Scientist: What is the target, and where does the binder sit on it?

Colleague: It is a thiol:disulfide interchange protein from Gammaproteobacteria. The site combines an acidic stretch of strands and loops with a partly hydrophobic patch near the C-terminus. Every structure and binding effect here is computed, with no experimental measurement behind it.

Scientist: The target sequence is: MRIRLSAITLASAMLAAPVMAGDLESAQQQITSKLSKAIPGLEIKAISDSVLPGLFEVQSNNDQMLYVTQDASHFVVGDVYQVAANELVNVTEKKREALRADALNAIPEQDMIVFAPEKTKATITVFTDIDCVYCRKLHQDVPRLNELGIKVRYLAYPRAGLQSPSYSKAVSAWCAGDPQQALTDAKAGKSIPGKTCENSIKAQFELGQKVGVTGTPAIILESGELVRGYLPADSLAKGMGIL

The starting design, a 68-residue minibinder, is: MRRRKDVYFRNIADFLDYLERLERGEVDGAGVGRKKPRLKRDRRGRRYYYAPAYVADGDRDIHVYLLL

Here is the predicted structure of the unmutated complex.
């Protein structure tokens, strides 16, 4: 009977094509299995398509990027550069920046201490420790940053950890009736009232560790670019194209 | 007043490795800045790549060159 033979033949060919896993999904399975066995201690944060045909981009535990074949039989370690008309673009670092910017969305802005200008041209997010000398120096620049149209969003990063005096100060500042004033006073070396409340400071500290914060202040631009340390307000604004 | 440090390379691999070390915070006293290498010409028409970086201690700019 004509219909049964034709349908079976076409279905078999069509089923073979649709049954094949997507290249990315197959690569994720193979890379996770094979590289984890071959490299103990490798933590795979993400696996995605890459700009290099036939290679998949693997983000590891120290922000090192691997470019790996679909079957995980071979890999390259390093960054990929795009050759543009008058510049070299590190596309691997651009990916790190994008991933970092997206990770900040895990903490709602209402959980941050925010210093905003009347008209916002750009926003920075700062991981801060109240007892850090350079964090205090950056805080003295906040009025100038706001004058330049830069909104400053603070996340807590007590460097000594969640059982430290700096952590207790962060809780008191974040839980204050006026968190902006409490943070400003604490960074000026003034005592502030001890306060407690439901807060996300542990999650903020853990986010800092996840996005590569190793010291304070750590400034994350809207692009996800990470500035490791203090820059004067006008230098930061120049780097952002505002000044 | 910011101080200036000039770093010169003639090898692209060493040049890019240095810029990547800057990005990772592995260069003493260095911050993160714009390190996108841009093609330039000197007064004699010779080509080079140029990438500035800002230093986290606030007082030094690093100017990184690949001489072609």
């Amino acid at each position: 009977m004509r219909i049964r033979l034709s349908a079976i033949t076409l279905a078999s060919a069509m089923l073979a094509a649709p049954v094949m896993a997507g290249d990315l999904e197959s690569a994720q399975q193979q890379i996770t299995s094979k590289l984890s066995k071959a490299i103990p201690g490798l933590e795979i944060k993400a696996i995605s398509d890459s700009v290099l045909p036939g290679l998949f981009e693997v983000q590891s535990n120290n922000d090192q990027m691997l470019y790996v074949t679909q079957d995980a039989s071979h890999f390259v370690v390093g960054d990929v550069y795009q050759v543009a008309a008058n510049e070299l673009v590190n596309v691997t670092e651009k990916k790190r920046e994008a991933l970092r910017a997206d990770a900040l969305n895990a903490i709602p802005e209402q959980d941050m201490i925010v210093f905003a200008p009347e008209k916002t041209k750009a926003t920075i997010t700062v991981f801060t420790d109240i007892d850090c000398v350079y964090c205090r120096k950056l805080h003295q620049d906040v009025p100038r940053l706001n004058e330049l149209g830069i909104k400053v969003r603070y996340l807590a990063y007590p460097r000594a950890g969640l059982q430290s005096p700096s952590y207790s100060k962060a809780v008191s500042a974040w839980c204050a009736g006026d968190p902006q004033q409490a943070l400003t006073d604490a960074k000026a070396g003034k005592s502030i009232p001890g306060k407690t409340c439901e807060n996300s400071i542990k999650a903020q500290f853990e986010l800092g560790q996840k996005v590569g914060v190793t010291g304070t202040p750590a400034i994350i631009l809207e692009s996800g670019e990470l500035v490791r340390g203090y820059l004067p307000a006008d230098s930061l604004a120049k780097g952002m194209g505002i000044l | 007043m910011r101080r200036r440090k000039d770093v010169y390379f003639r090898n692209i691999a060493d040049f890019l490795d240095y810029l990547e070390r800057l990005e990772r915070g592995e260069v003493d006293g260095a911050g993160v800045g714009r390190k996108k290498p841009r093609l330039k010409r000197d007064r004699r028409g010779r080509r080079y790549y140029y990438a500035p970086a800002y230093v986290a201690d606030g007082d030094r700019d690093i100017h990184v060159y690949l001489l072609l």

How do they meet?

Colleague: The binder's first helix lays L16 and E20 against target Y81. Binder P37 and L39 form backbone hydrogen bonds with target L88 and N86, while K36 and R38 make salt bridges to target E87. Binder Y49 rests on E87 and L88, V32 on E225 and V227, and Y54 on L231. This design is our first reference.

Scientist: What happens with E23R/A30E/G33L?

Colleague: Together they are predicted to strengthen binding. In the first helix, E23 sat near target E93 and E97, whereas R23 forms a salt bridge with E93, though it neighbors target arginines. Loop residue 30 goes from no steady contact to grazing R228 and G229. In the second strand, G33 only brushed E225, but L33 packs against E225, V227, L231 and G239. The pose shifts, and binder G31 gains a backbone hydrogen bond to R228. Charge pairing and hydrophobic packing may both help, but this design cannot apportion credit. It becomes the reference.

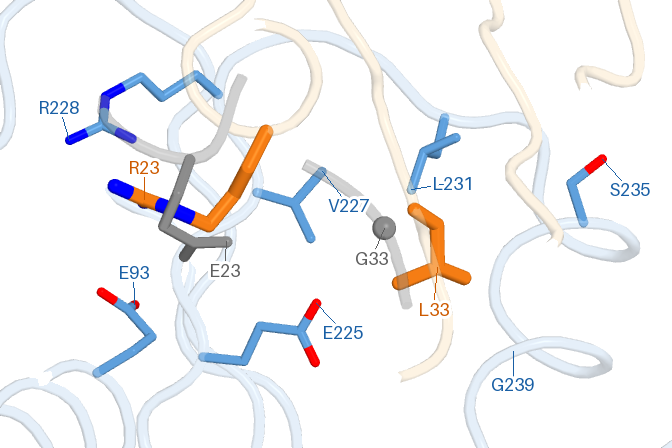
E23R and G33L near target E93, E225, V227 and L231, with old side chains gray, new ones orange and target residues blue. Each close-up shows one of several predicted models, with close polar atoms joined by dashes; the discussion ignores those that don't recur across predictions.

Scientist: And L39W, in the binder's third strand?

Colleague: That is computed to be strongly unfavorable. L39 lies against target N86 and bonds to its backbone, while the tryptophan variant has no reliable pose. The large ring may not fit beside that backbone pairing.

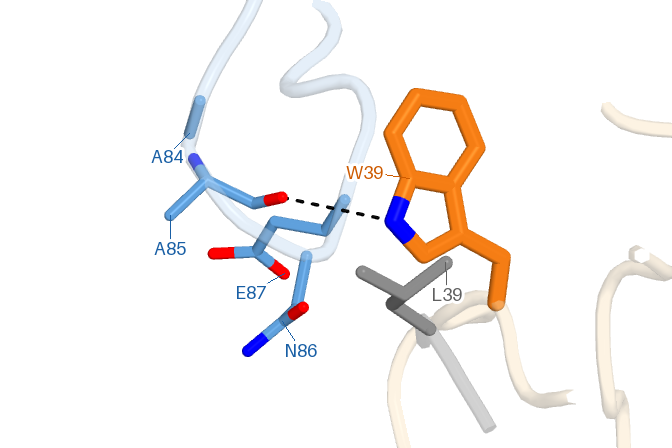
L39W beside target A85, N86 and E87.

Scientist: What about R23E, restoring the original residue?

Colleague: It is predicted to weaken binding greatly. The arginine paired with target E93, and with glutamate the binder cannot be placed confidently. Repulsion from E93 is a plausible cause. The starting design did dock with E23, so the penalty may depend on the shifted pose.

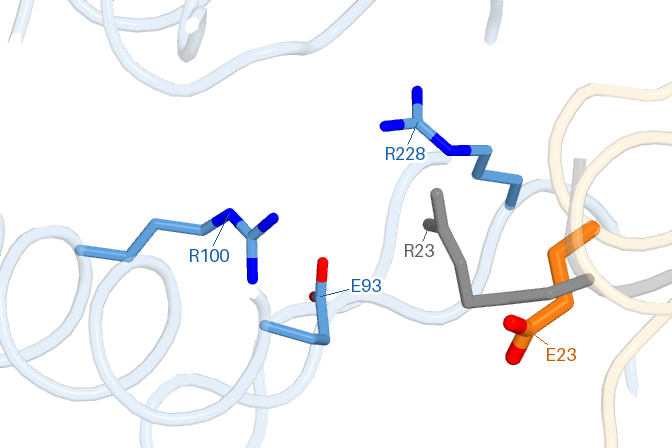
R23E with target E93, R100 and R228.

Scientist: How does G31A fare, in the loop before the second strand?

Colleague: The mutation is computed to be unfavorable. G31 makes the backbone hydrogen bond to target R228, and adding just a methyl group leaves the pose uncertain. Glycine may allow a close approach or a backbone shape that alanine disfavors.

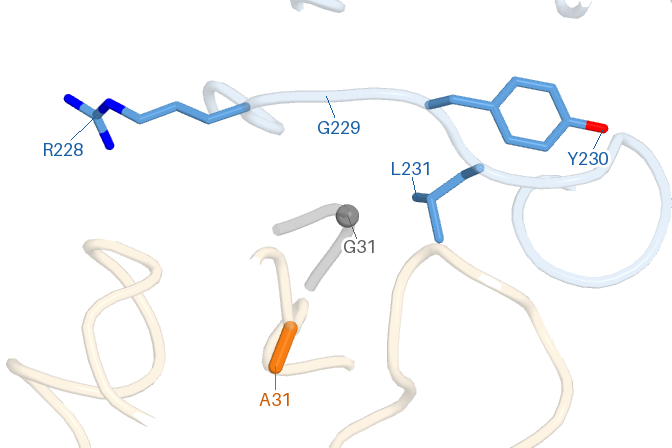
G31A laid onto the earlier design's pose, near target R228, G229 and Y230.

Scientist: And G31M?

Colleague: Methionine is also predicted to weaken binding. No dependable pose emerges, so there are no new contacts to weigh against glycine's bond to R228. With both a small and a long, flexible side chain faring worse, the position seems to prefer none.

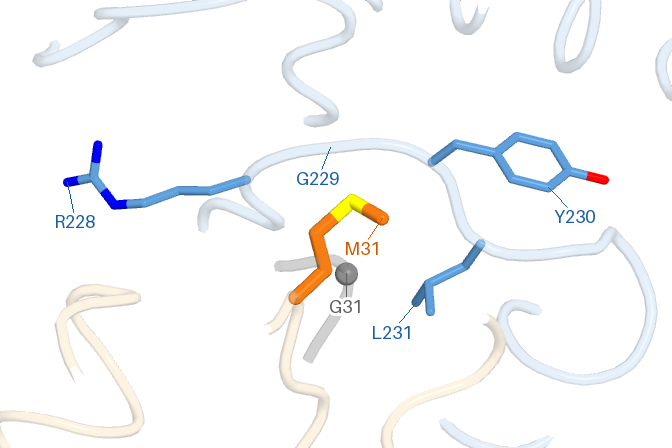
G31M near target R228, G229, Y230 and L231.

Scientist: What does K36Y do, in the loop after that strand?

Colleague: Predicted binding is essentially unchanged. Lysine's salt bridge to target E87 goes, but tyrosine still touches E87 and spreads over V89, N90 and K94. The broader packing may offset the lost charge pair. The reference keeps K36.

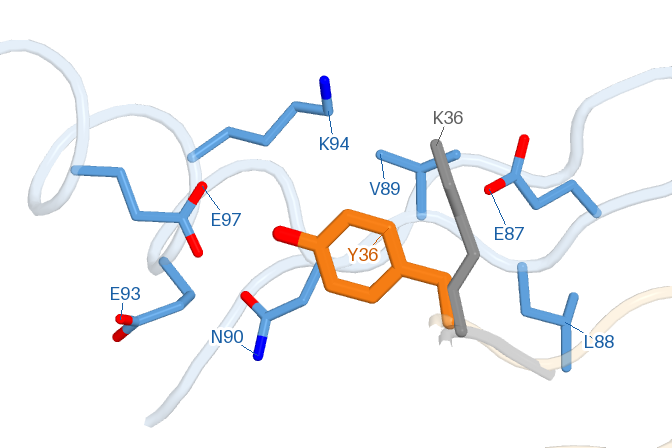
K36Y among target E87, V89, N90 and K94.

Scientist: What about D28E?

Colleague: It is computed to be favorable. Neither residue at this loop position touches the target steadily. Elsewhere, binder E30 now packs against target R228, and binder R2 loses a hydrogen bond to S235. The longer side chain might adjust the loop, but the contacts do not really explain the gain. This is the new reference.

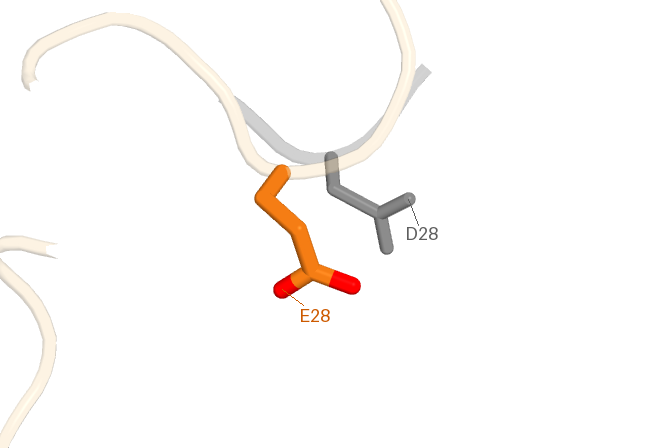
D28E, with no target residue close enough to be drawn.

Scientist: How about K36L?

Colleague: Leucine there is predicted to weaken binding. It gives up both the salt bridge and the packing with target E87, touching only K94, and binder L33 loses contact with E225. Unlike tyrosine, it seems to offer too little surface to make up for the charge.

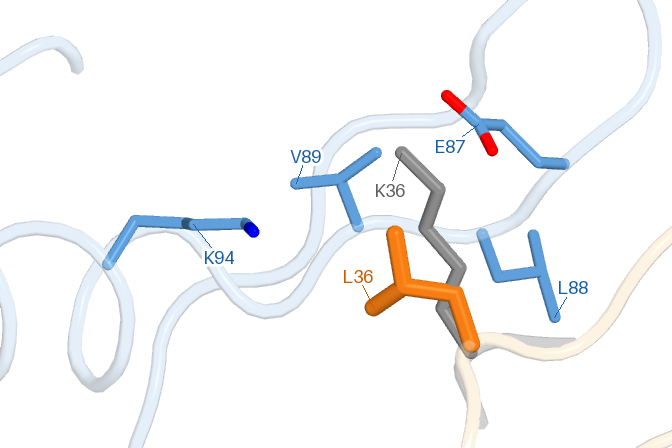
K36L with target E87, V89 and K94.

Scientist: And R24Y, in the first helix?

Colleague: The computed effect is highly unfavorable. R24 only grazes target R228, yet with tyrosine the docking becomes unreliable. So light a contact does not account for so large a loss.

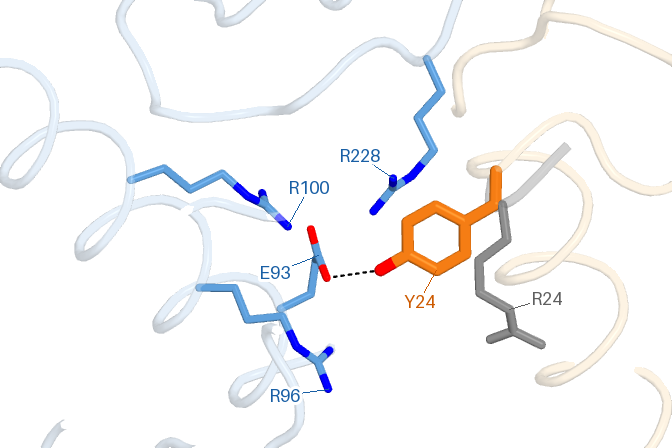
R24Y near target E93, R96, R100 and R228.

Scientist: What comes of R23T?

Colleague: It is computed to be about neutral. Threonine drops the packing and salt bridge with target E93 and merely brushes R228, while binder E20 loses a hydrogen bond to N90. But threonine also removes a positive charge from beside target R96 and R228, which may compensate. The salt bridge appears dispensable, although R23 stays in the reference.

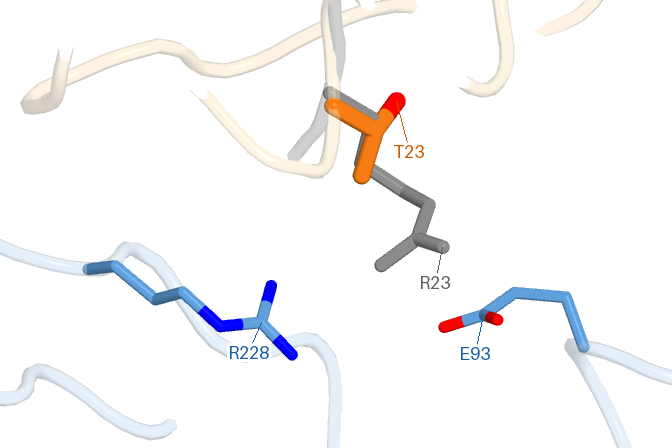
R23T with target E93 and R228.

Scientist: What about G31K/L33Y/K36H?

Colleague: That combination is predicted to weaken binding sharply. K31 loses glycine's backbone bond and only skims target R228. Y33 keeps leucine's packing partners and adds a hydrogen bond to the backbone of G239. H36 trades the E87 salt bridge for contact with V89, N90 and K94. Given the earlier designs, losing G31 is a reasonable suspect, but no single mutation can be blamed.

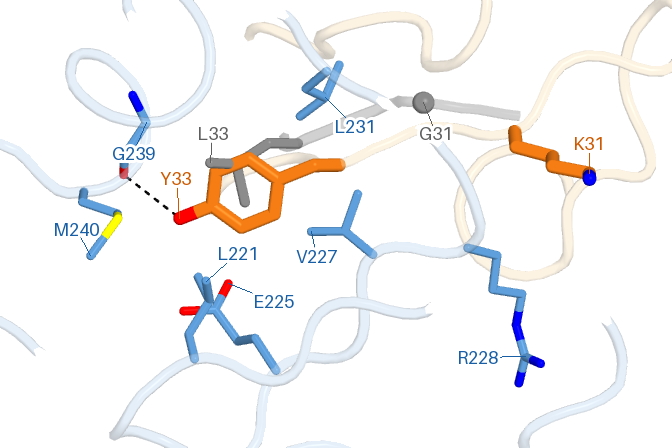
L33Y and G31K near target L221, E225, V227, R228, L231 and G239.

Scientist: And R23V?

Colleague: Valine is computed to be very unfavorable. Arginine's pairing with target E93 is gone, and no trustworthy pose remains. Since similarly shaped threonine is tolerated, neither the missing salt bridge nor branching is a sufficient explanation. This charged neighborhood may call for a polar group that is not acidic.

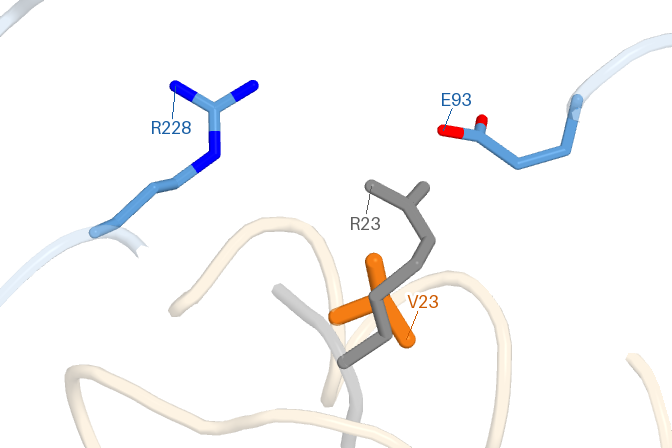
R23V beside target E93 and R228.

Scientist: What does R34V do, in the second strand?

Colleague: It is predicted to strengthen binding substantially. Both residues make only glancing contact with target E225, so the visible changes lie elsewhere. Binder E30 leaves R228 to pack against and hydrogen-bond with Y134, G31 gains a backbone bond to Y230, and R23 loses its salt bridge. Valine suits strands, so it may settle this segment and reposition the preceding loop. This design becomes the reference.

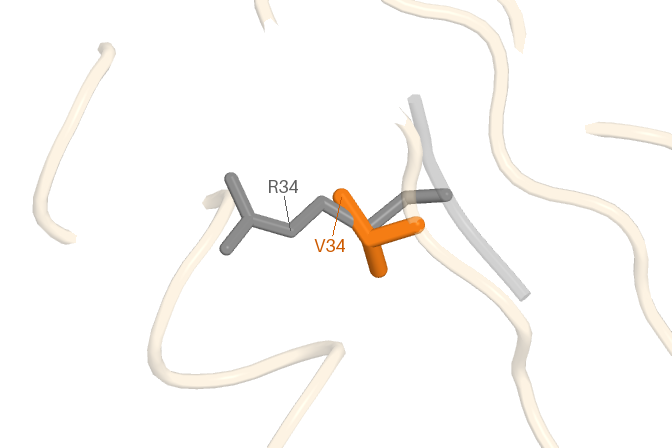
R34V, with no target residue near enough to be shown.

Scientist: How does I12V compare, in the first helix?

Colleague: It makes no real difference to predicted binding. I12 just reaches target L88, and the shorter valine has no steady contact. That touch probably contributes little, and I12 is retained.

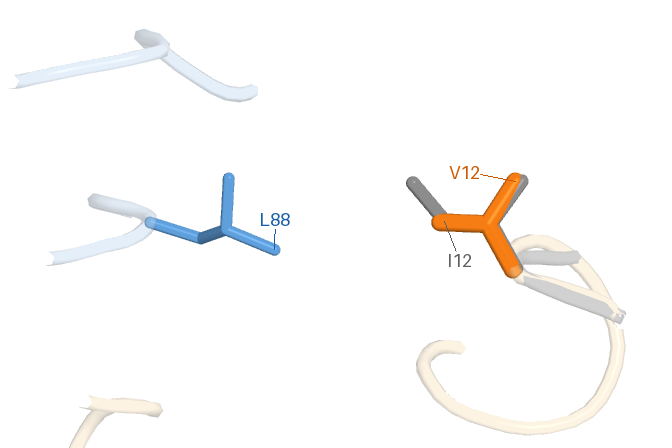
I12V near target L88.

Scientist: And E20D, in the same helix?

Colleague: The computed result is about even, so the reference stands. Aspartate loses glutamate's hydrogen bonds to target Y81 and N90, but also moves its charge away from E93, while staying near D79. Binder E30 and G31 return from Y134 and Y230 to R228. Both loop arrangements therefore seem workable, and the Y134 contact alone is unlikely to explain the gain from R34V.

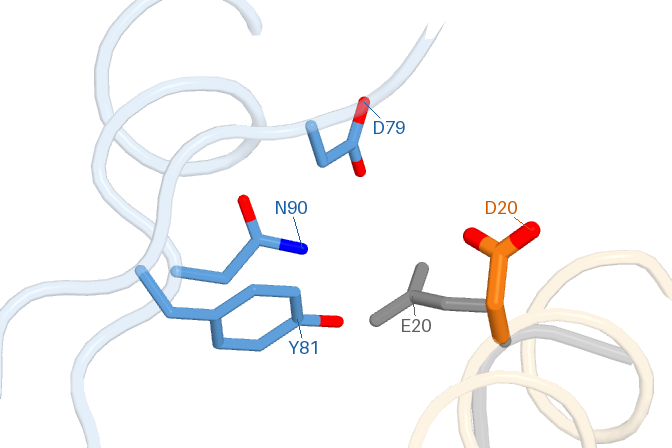
E20D with target D79, Y81 and N90.

Scientist: What about L16N/E30I/L39F?

Colleague: Those mutations are predicted to weaken binding severely, and the complex has no credible pose. L16N puts a polar group where leucine covered target Y81, E30I removes the side chain that hydrogen-bonded to Y134, and L39F brings a ring up to N86. That ring recalls L39W, but the effects cannot be separated.

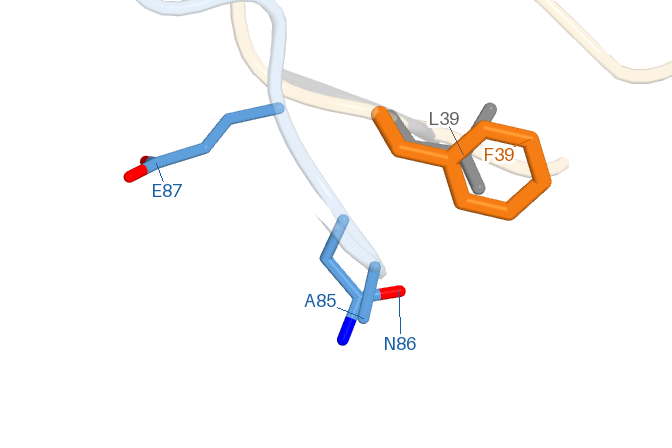
L39F beside target A85, N86 and E87.

Scientist: Which design is best overall?

Colleague: The one carrying E23R/D28E/A30E/G33L/R34V. It is computed to be far more favorable than the start, with a confidently predicted interface.

Its sequence is: MRRRKDVYFRNIADFLDYLERLRRGEVEGEGVLVKKPRLKRDRRGRRYYYAPAYVADGDRDIHVYLLL

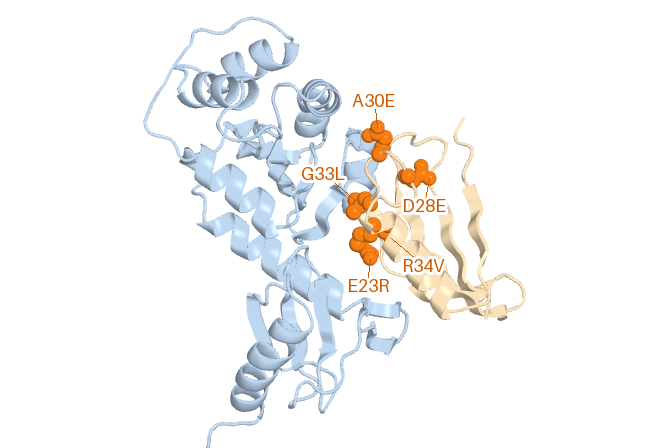
The whole final complex, with the target pale blue, the binder pale orange and side chains that differ from the start as orange spheres.

Scientist: So what does this target want from a binder?

Colleague: The predictions favor backbone pairing at both parts of the site: binder P37 and L39 with target L88 and N86, and G31 with R228 or Y230. Around those anchors, the best design puts leucine at 16 against Y81, leucine at 33 against L221, V227 and G239, and tyrosines at 49 and 54 against L88 and K238. Positive residues meet the target's acids, with K35 at E225 and K36 and R38 at E87, though tyrosine can stand in at 36. E20 and E30 supply hydrogen bonds, but those appear replaceable.

Position 23 does best with arginine or threonine. Valine at 34 and glutamate at 28 are favored despite little or no target contact. The predictions argue against replacing G31, and against glutamate or valine at 23, tyrosine at 24, leucine at 36 and tryptophan, or perhaps any bulky ring, at 39.